# Side-chain mutations in a minibinder against a Bacillota stress responsive protein

A lone tryptophan sits on a strand of the target, a stress responsive protein from Bacillota, in a site otherwise built largely from helices. The starting design, a 92-residue minibinder, meets this site with two helices and its C-terminal loop.

Target sequence: MIKHIVMWNIKEELDLNRTRQTLKEKLEALMNTVESLKEISVGFNYNTSEAKRDIVLITSFSDKAGLDAYIIHPAHIEVGEYVRQVTQDRVVVDYEY

Starting binder sequence: SLRDDFLTIAQRIRQALNGKLPDNFYVDLDVYASELLRILRANSGDPEMRRFAKELAKLRKKLRKLIKKADKARAKSGGKPISARAADEAFI

Folding the sequences together gives this model.
């Protein structure tokens, strides 16, 4: 199985709370459309004073083929367009378990 | 379906070629297209998948030229190339 974990900051010019809520809703909706997505969790960093990232996405897949199908899925591409507009400072961890 | 995946990615690339997408999304599209092309070629026993792969390869070649043009334009303005920044940010 594979974990795909991504963290971002929200762009400084945007409203942090509204933008994270909109992004969470768009990300969680992927569970309804992307069949290969096994689990999804979105978290807001409650530590805002010295936090390095504002929001985390945690996803799981059965194998690499499931992750590949997620990447090219139309729903992922649409959410990815929004993510590109509102986020910065992306970090990622992919691991097998 | 792979047909829907192809139609979506092809449409986005055509939008980019027509100047209808922000250039900071071009590298993301190239990564998506590269992955889809690999999958389509793995299904080349299907004539429709072969046709999609041929068309996607042509579109991707045009997109990669557009990326080079955008990098040159940004360099002239003192900006960062899109290929350096967006390569590690293609996925959500």
């Amino acid at each position: 199985m594979i974990k795909h974990i991504v963290m971002w900051n929200i762009k400084e010019e945007l409203d942090l709370n509204r933008t994270r809520q909109t992004l969470k809703e768009k990300l969680e909706a992927l569970m309804n459309t992307v069949e290969s997505l096994k689990e999804i969790s979105v978290g807001f960093n409650y530590n805002t004073s010295e936090a390095k990232r504002d929001i985390v996405l945690i996803t799981s897949f059965s194998d690499k083929a499931g992750l590949d199908a997620y990447i090219i899925h139309p729903a992922h591409i649409e959410v990815g367009e929004y993510v590109r507009q509102v986020t910065q400072d992306r970090v990622v961890v992919d691991y097998e378990y | 379906s792979l047909r829907d995946d192809f139609l979506t990615i092809a449409q986005r690339i055509r939008q980019a070629l027509n100047g209808k997408l922000p250039d900071n999304f071009y590298v993301d599209l190239d990564v998506y297209a590269s992955e889809l092309l690999r999958i389509l070629r793995a299904n080349s026993g299907d004539p429709e998948m072969r046709r999609f792969a041929k068309e996607l390869a042509k579109l991707r070649k045009k997109l990669r030229k557009l990326i080079k043009k955008a990098d040159k334009a940004r360099a002239k303005s003192g900006g960062k190339p899109i290929s350096a920044r967006a390569a590690d940010e293609a996925f959500i």

All structures and binding outcomes described here come from computational prediction, and none is measured. Each mutant is made from and compared with the baseline, the best design so far.

## I39V

With I39V, predicted binding is sharply reduced. Ile39, on binder helix 2, only grazes target Asp68 and Ile72, and the mutant cannot be placed reliably on the target. Valine is just one carbon shorter, and such light contacts do not explain so large a loss. Isoleucine stays.

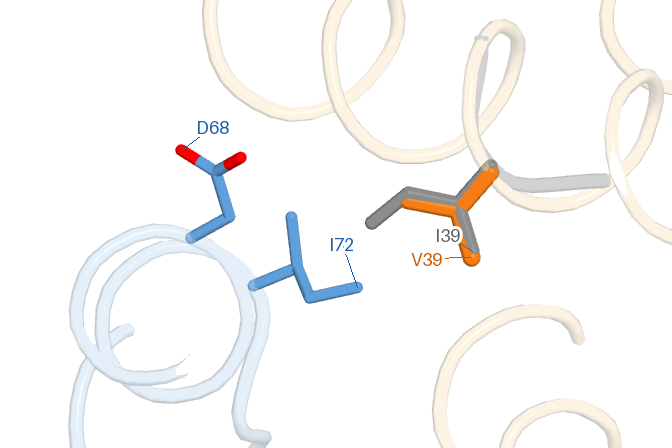
I39V is overlaid on the earlier design's pose, with the old side chain in gray, the new one in orange, and target Asp68 and Ile72 in blue. Throughout, dashed lines are the polar contacts of just the one model drawn; some don't hold up in repeat predictions, and the text doesn't count them.

## Y32S

The Y32S mutant is far less likely to bind, by the model, and is set aside. Tyr32 on binder helix 2 lies against target Ile71, His76 and Ile77, whereas the serine mutant yields no trustworthy complex. A small polar side chain probably cannot cover this largely nonpolar patch.

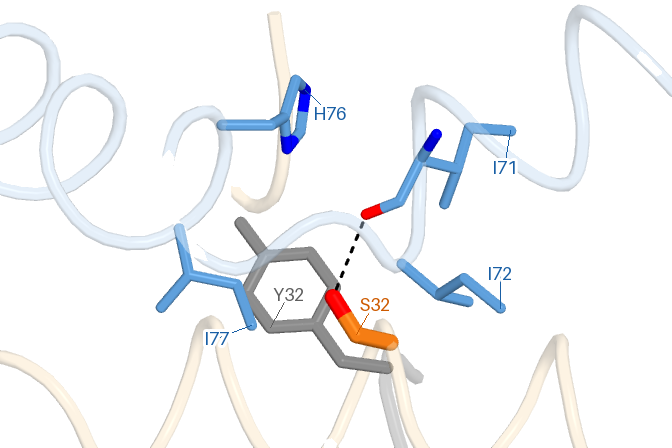
Y32S is shown with target Ile71, Ile72, His76 and Ile77.

## F91A

F91A improves predicted binding and enters the baseline. In the binder's terminal loop, Phe91 rests on target Ile71 and makes a backbone hydrogen bond to target Arg90. Alanine only brushes target Arg84 and Arg90.

Elsewhere, binder Phe25 gains contact with target Gly80 and Arg84, binder Arg12 stops packing against target Glu81, and binder Asp88 and Glu89 lose backbone hydrogen bonds to the target. Removing the bulky ring may let the whole interface settle into a better fit.

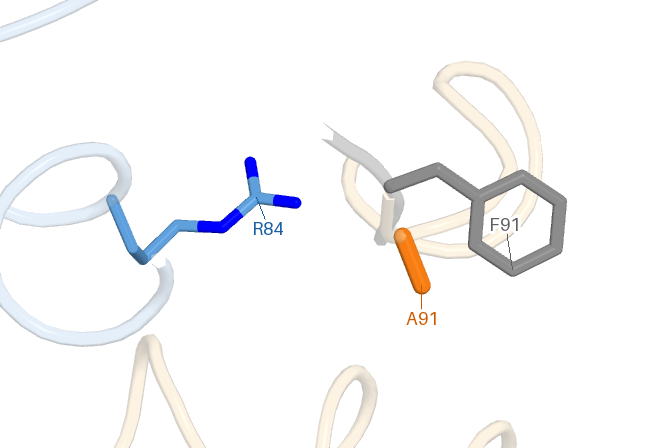
F91A is shown near target Arg84, with the old binder overlaid on the new pose.

## E89Y

Predicted binding is unchanged by E89Y, so the baseline stands. Glutamate and tyrosine at this binder loop position both lie against target Arg90, and the ring finds no additional partner.

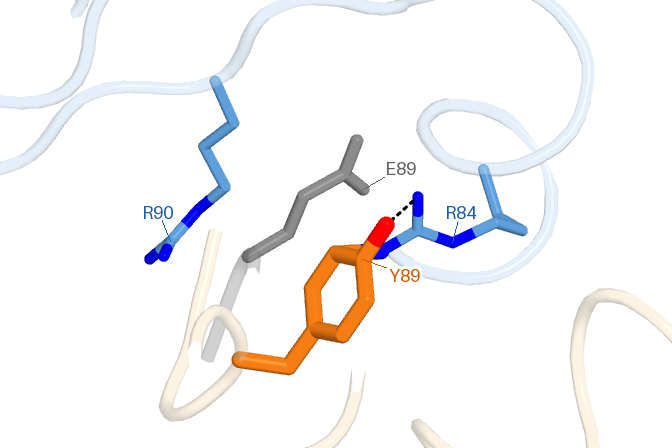
E89Y is shown near target Arg84 and Arg90, with the old binder overlaid on the new pose.

## E35I

The modelled interaction gets stronger with E35I, which is carried forward. Glu35 on binder helix 2 contacts target Ile72, while isoleucine reaches target Asp68 and Ile71 as well. A branched hydrocarbon suits the two target isoleucines, and removing a negative charge near the aspartate may also help.

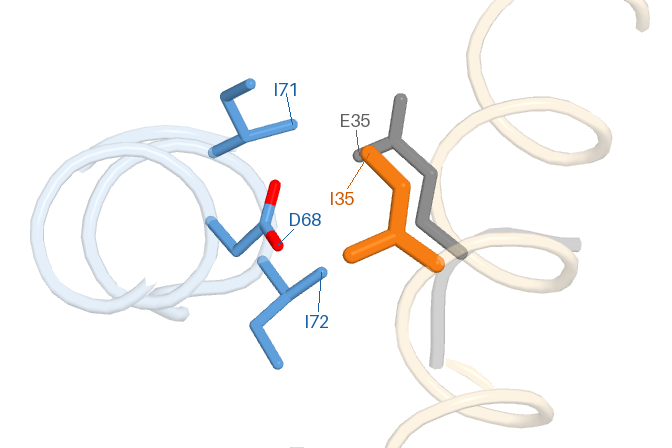
E35I is shown with target Asp68, Ile71 and Ile72.

## D28L

D28L leaves predicted affinity about the same and is not kept. Asp28 on binder helix 2 forms a salt bridge with target Arg84, which leucine replaces with packing. Binder Ala91 gains contact with target His4, but binder Asn24 leaves target Arg84 and binder Phe25 leaves target Ile77 and Gly80. The gains and losses may roughly cancel.

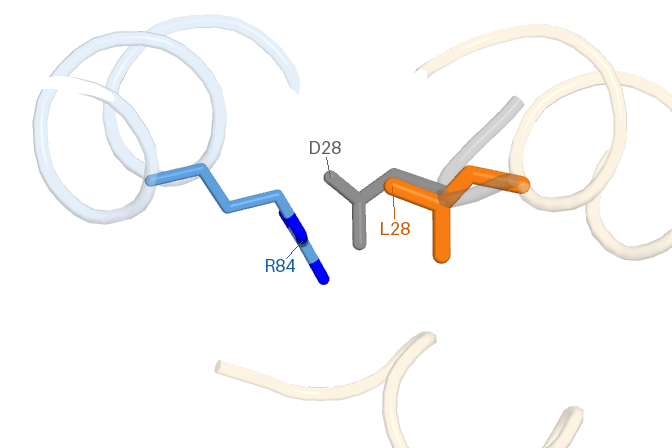
D28L is shown beside target Arg84.

## Y32V

Predicted affinity is lower for Y32V, and tyrosine remains. The binder's ring spans target Ile71, His76 and Ile77, whereas valine touches Ile72 and Ile77. Binder Ile9 also loses contact with target Ile72. Nonpolar character alone seems insufficient here.

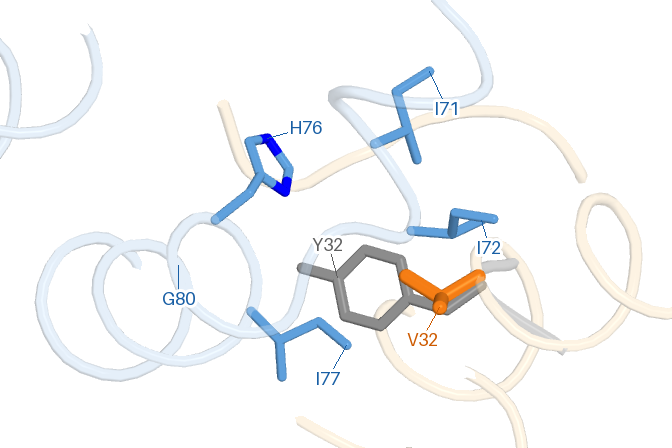
Y32V is shown with target Ile71, Ile72, His76, Ile77 and Gly80.

## Y32L

Y32L makes the modelled interaction much weaker and is dropped. Leucine meets target Ile71, Ile72 and Ile77 but misses tyrosine's partner His76. Binder Asn24 also parts from target Arg84, and binder Phe25 from target Ile77 and Gly80. The three replacements together suggest that tyrosine's shape and reach matter, though the contacts do not clearly explain why leucine fares worse than the smaller valine.

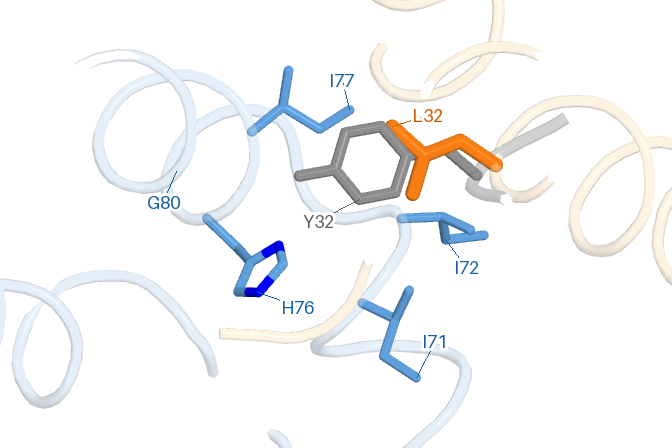
Y32L is shown with target Ile71, Ile72, His76, Ile77 and Gly80.

## N24I

N24I gives higher predicted affinity and joins the baseline. At this position on binder helix 2, both side chains lie against target Arg84, but isoleucine may better match the hydrocarbon stem of the arginine. The neighbouring binder Phe25 trades target Ile77 and Gly80 for Gln85, so the benefit need not be purely local. It comes even though binder Arg38 now sits near another positive charge, target Lys64.

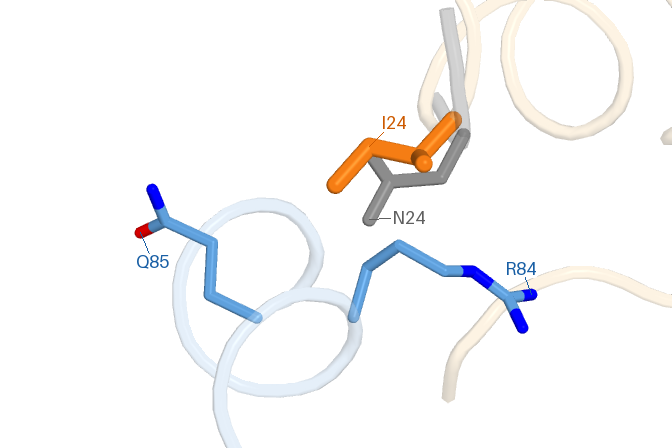
N24I is shown with target Arg84 and Gln85.

## D28H

By the model, D28H is much less likely to bind, so aspartate is retained. Histidine exchanges the salt bridge to target Arg84 for a hydrogen bond and packing. Binder Tyr32 and the backbone at binder Ala90 gain hydrogen bonds to that arginine, while binder Ile24 and Arg85 lose contact with it.

Leucine gives up the salt bridge without penalty in an earlier baseline, so that loss alone is an unlikely cause. The rearrangement around target Arg84 may be responsible, despite the added hydrogen bonds.

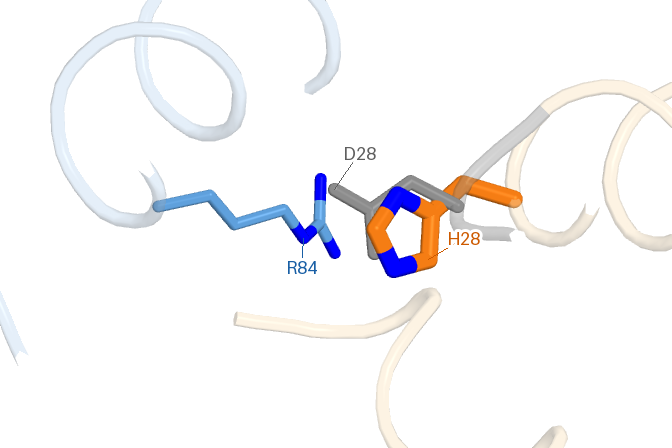
D28H is shown beside target Arg84.

## E89A

E89A has no appreciable effect on predicted binding, and the baseline holds. Binder Glu89 now both leans on target Arg90 and forms a salt bridge with it, while alanine hardly reaches it. As the tyrosine mutant also suggests, this loop charge appears dispensable.

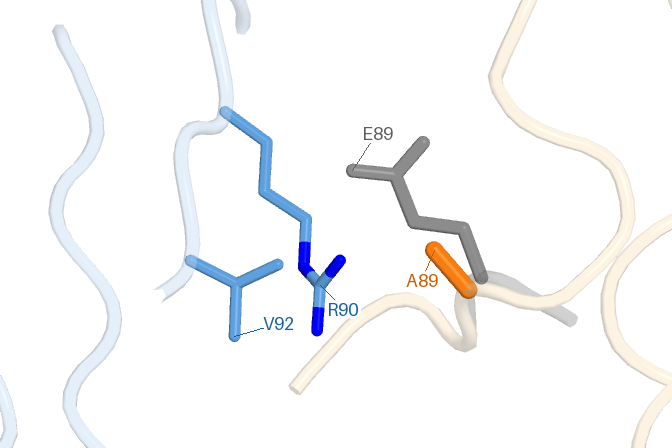
E89A is shown with target Arg90 and Val92.

## I92V

Predicted affinity stays level with I92V, which is not adopted. The binder's last residue, Ile92, makes a backbone hydrogen bond to target His4 and nestles among target Trp8, Leu27, His76, Val79, Gly80 and Val83. Valine loses Leu27, Val79 and Gly80 but adds backbone hydrogen bonds to target Tyr70 and His76, which may compensate.

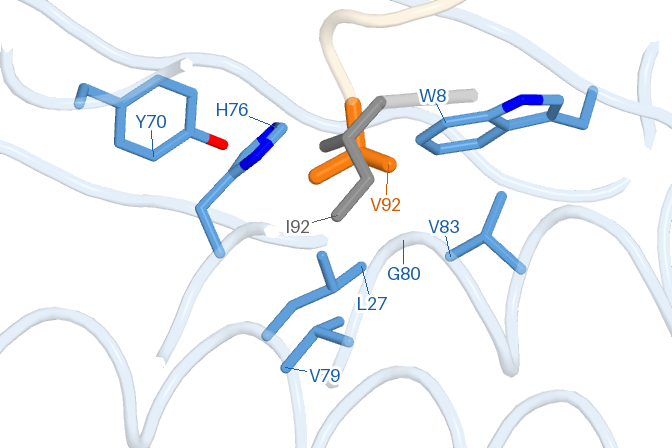
I92V is shown with target Trp8, Leu27, Tyr70, His76, Val79, Gly80 and Val83.

## R85G

With R85G, the modelled interaction is about as strong as before, and the baseline is kept. Arg85 in the binder's loop presses against target Arg84, bringing two positive charges together. Glycine makes no lasting contact, so relief of repulsion may offset the lost packing.

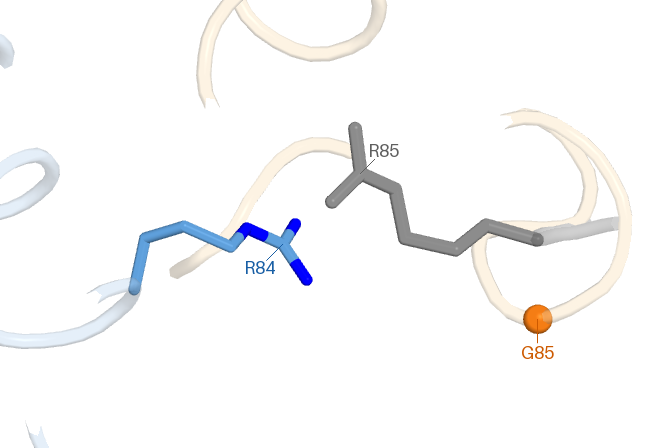
R85G is shown beside target Arg84.

## I92A

I92A leaves predicted binding essentially unchanged and is not carried forward. Alanine keeps the backbone hydrogen bond to target His4 but, of isoleucine's packing partners, retains only target Trp8 and His76. Filling this pocket apparently matters less than its many contacts would suggest.

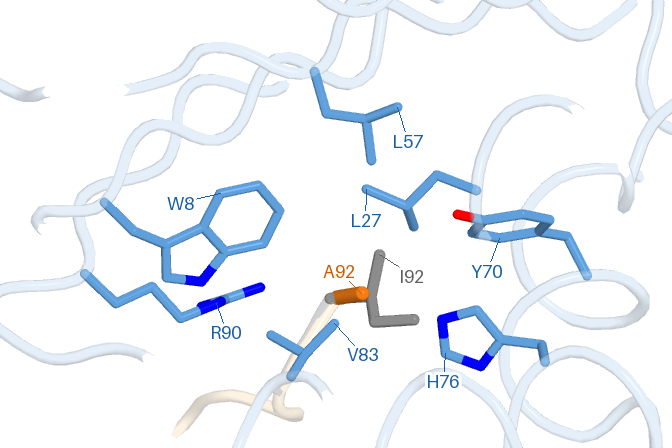
I92A is shown with target Trp8, Leu27, Leu57, Tyr70, His76, Val83 and Arg90.

## I92T

The I92T mutant is about as likely to bind as the baseline, by the model, and isoleucine stays. Threonine preserves the backbone bond to target His4 and the packing with target Trp8, His76 and Val83, and adds a hydrogen bond to His76. The pocket seems to accept a small polar group without rewarding it.

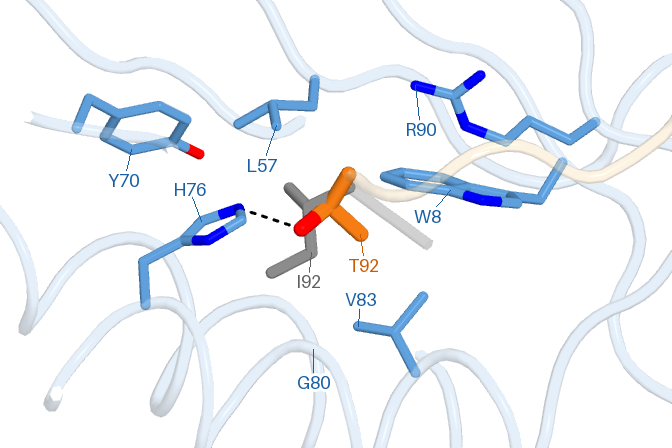
I92T is shown with target Trp8, Leu57, Tyr70, His76, Gly80, Val83 and Arg90.

## R85K

R85K brings no real change in predicted affinity and is not retained. Lysine keeps the binder's positive charge but loses steady contact with target Arg84. Together with the glycine mutant, this suggests that the position contributes little overall.

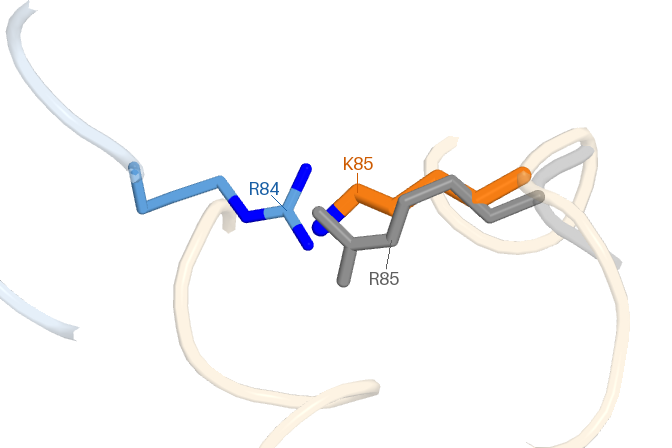
R85K is shown beside target Arg84.

## I9E

Predicted binding is greatly reduced by I9E, leaving the baseline in place. Ile9 on binder helix 1 sits against target Ile77, which glutamate scarcely reaches. Binder Ile92 also loses contact with target Leu27, although binder Tyr32 gains target His76. The likely cost is a charge, which prefers water, placed where two hydrocarbons would otherwise meet.

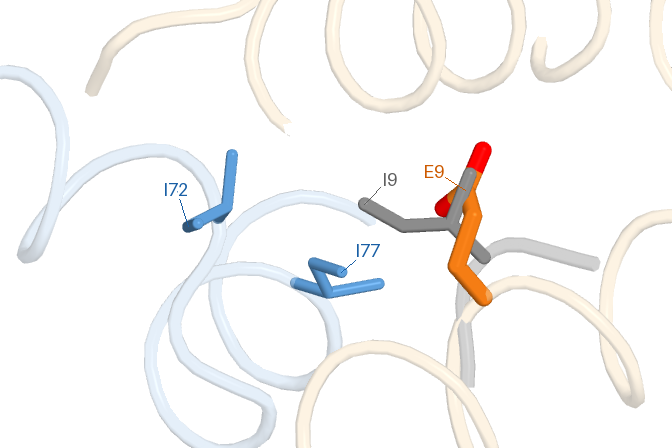
I9E is shown with target Ile72 and Ile77.

## F91A, E35I and N24I together

The best design carries F91A, E35I and N24I. Its predicted binding is greatly improved over the start, and its interface is modelled with confidence.

Final binder sequence: SLRDDFLTIAQRIRQALNGKLPDIFYVDLDVYASILLRILRANSGDPEMRRFAKELAKLRKKLRKLIKKADKARAKSGGKPISARAADEAAI

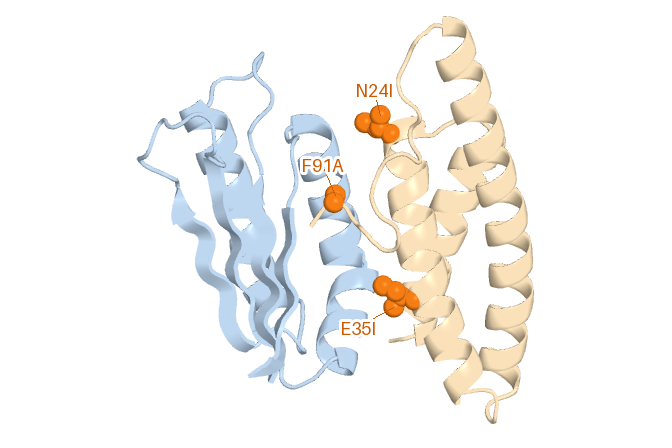
The final complex is shown with the target in pale blue, the binder in pale orange, and the side chains that differ from the start as orange spheres.

The predictions favor a binder whose helices cover target Ile71, Ile72 and Ile77 with well-fitted, largely nonpolar side chains: isoleucine at binder positions 9 and 35, and tyrosine at 32. They also prefer isoleucine to valine at 39, despite its light contact. Around target Arg84, they favor isoleucine at binder position 24 and accept aspartate or leucine at 28.

In the binder's terminal loop, alanine is favored over phenylalanine at 91. The final model holds this loop through backbone hydrogen bonds to target His4, Trp8 and Arg90, which may explain why binder positions 85, 89 and 92 tolerate every replacement tried. The changes to avoid, by the model, all lie on the binder's helices: glutamate at 9, histidine at 28, valine at 39, and a smaller, nonaromatic side chain at 32.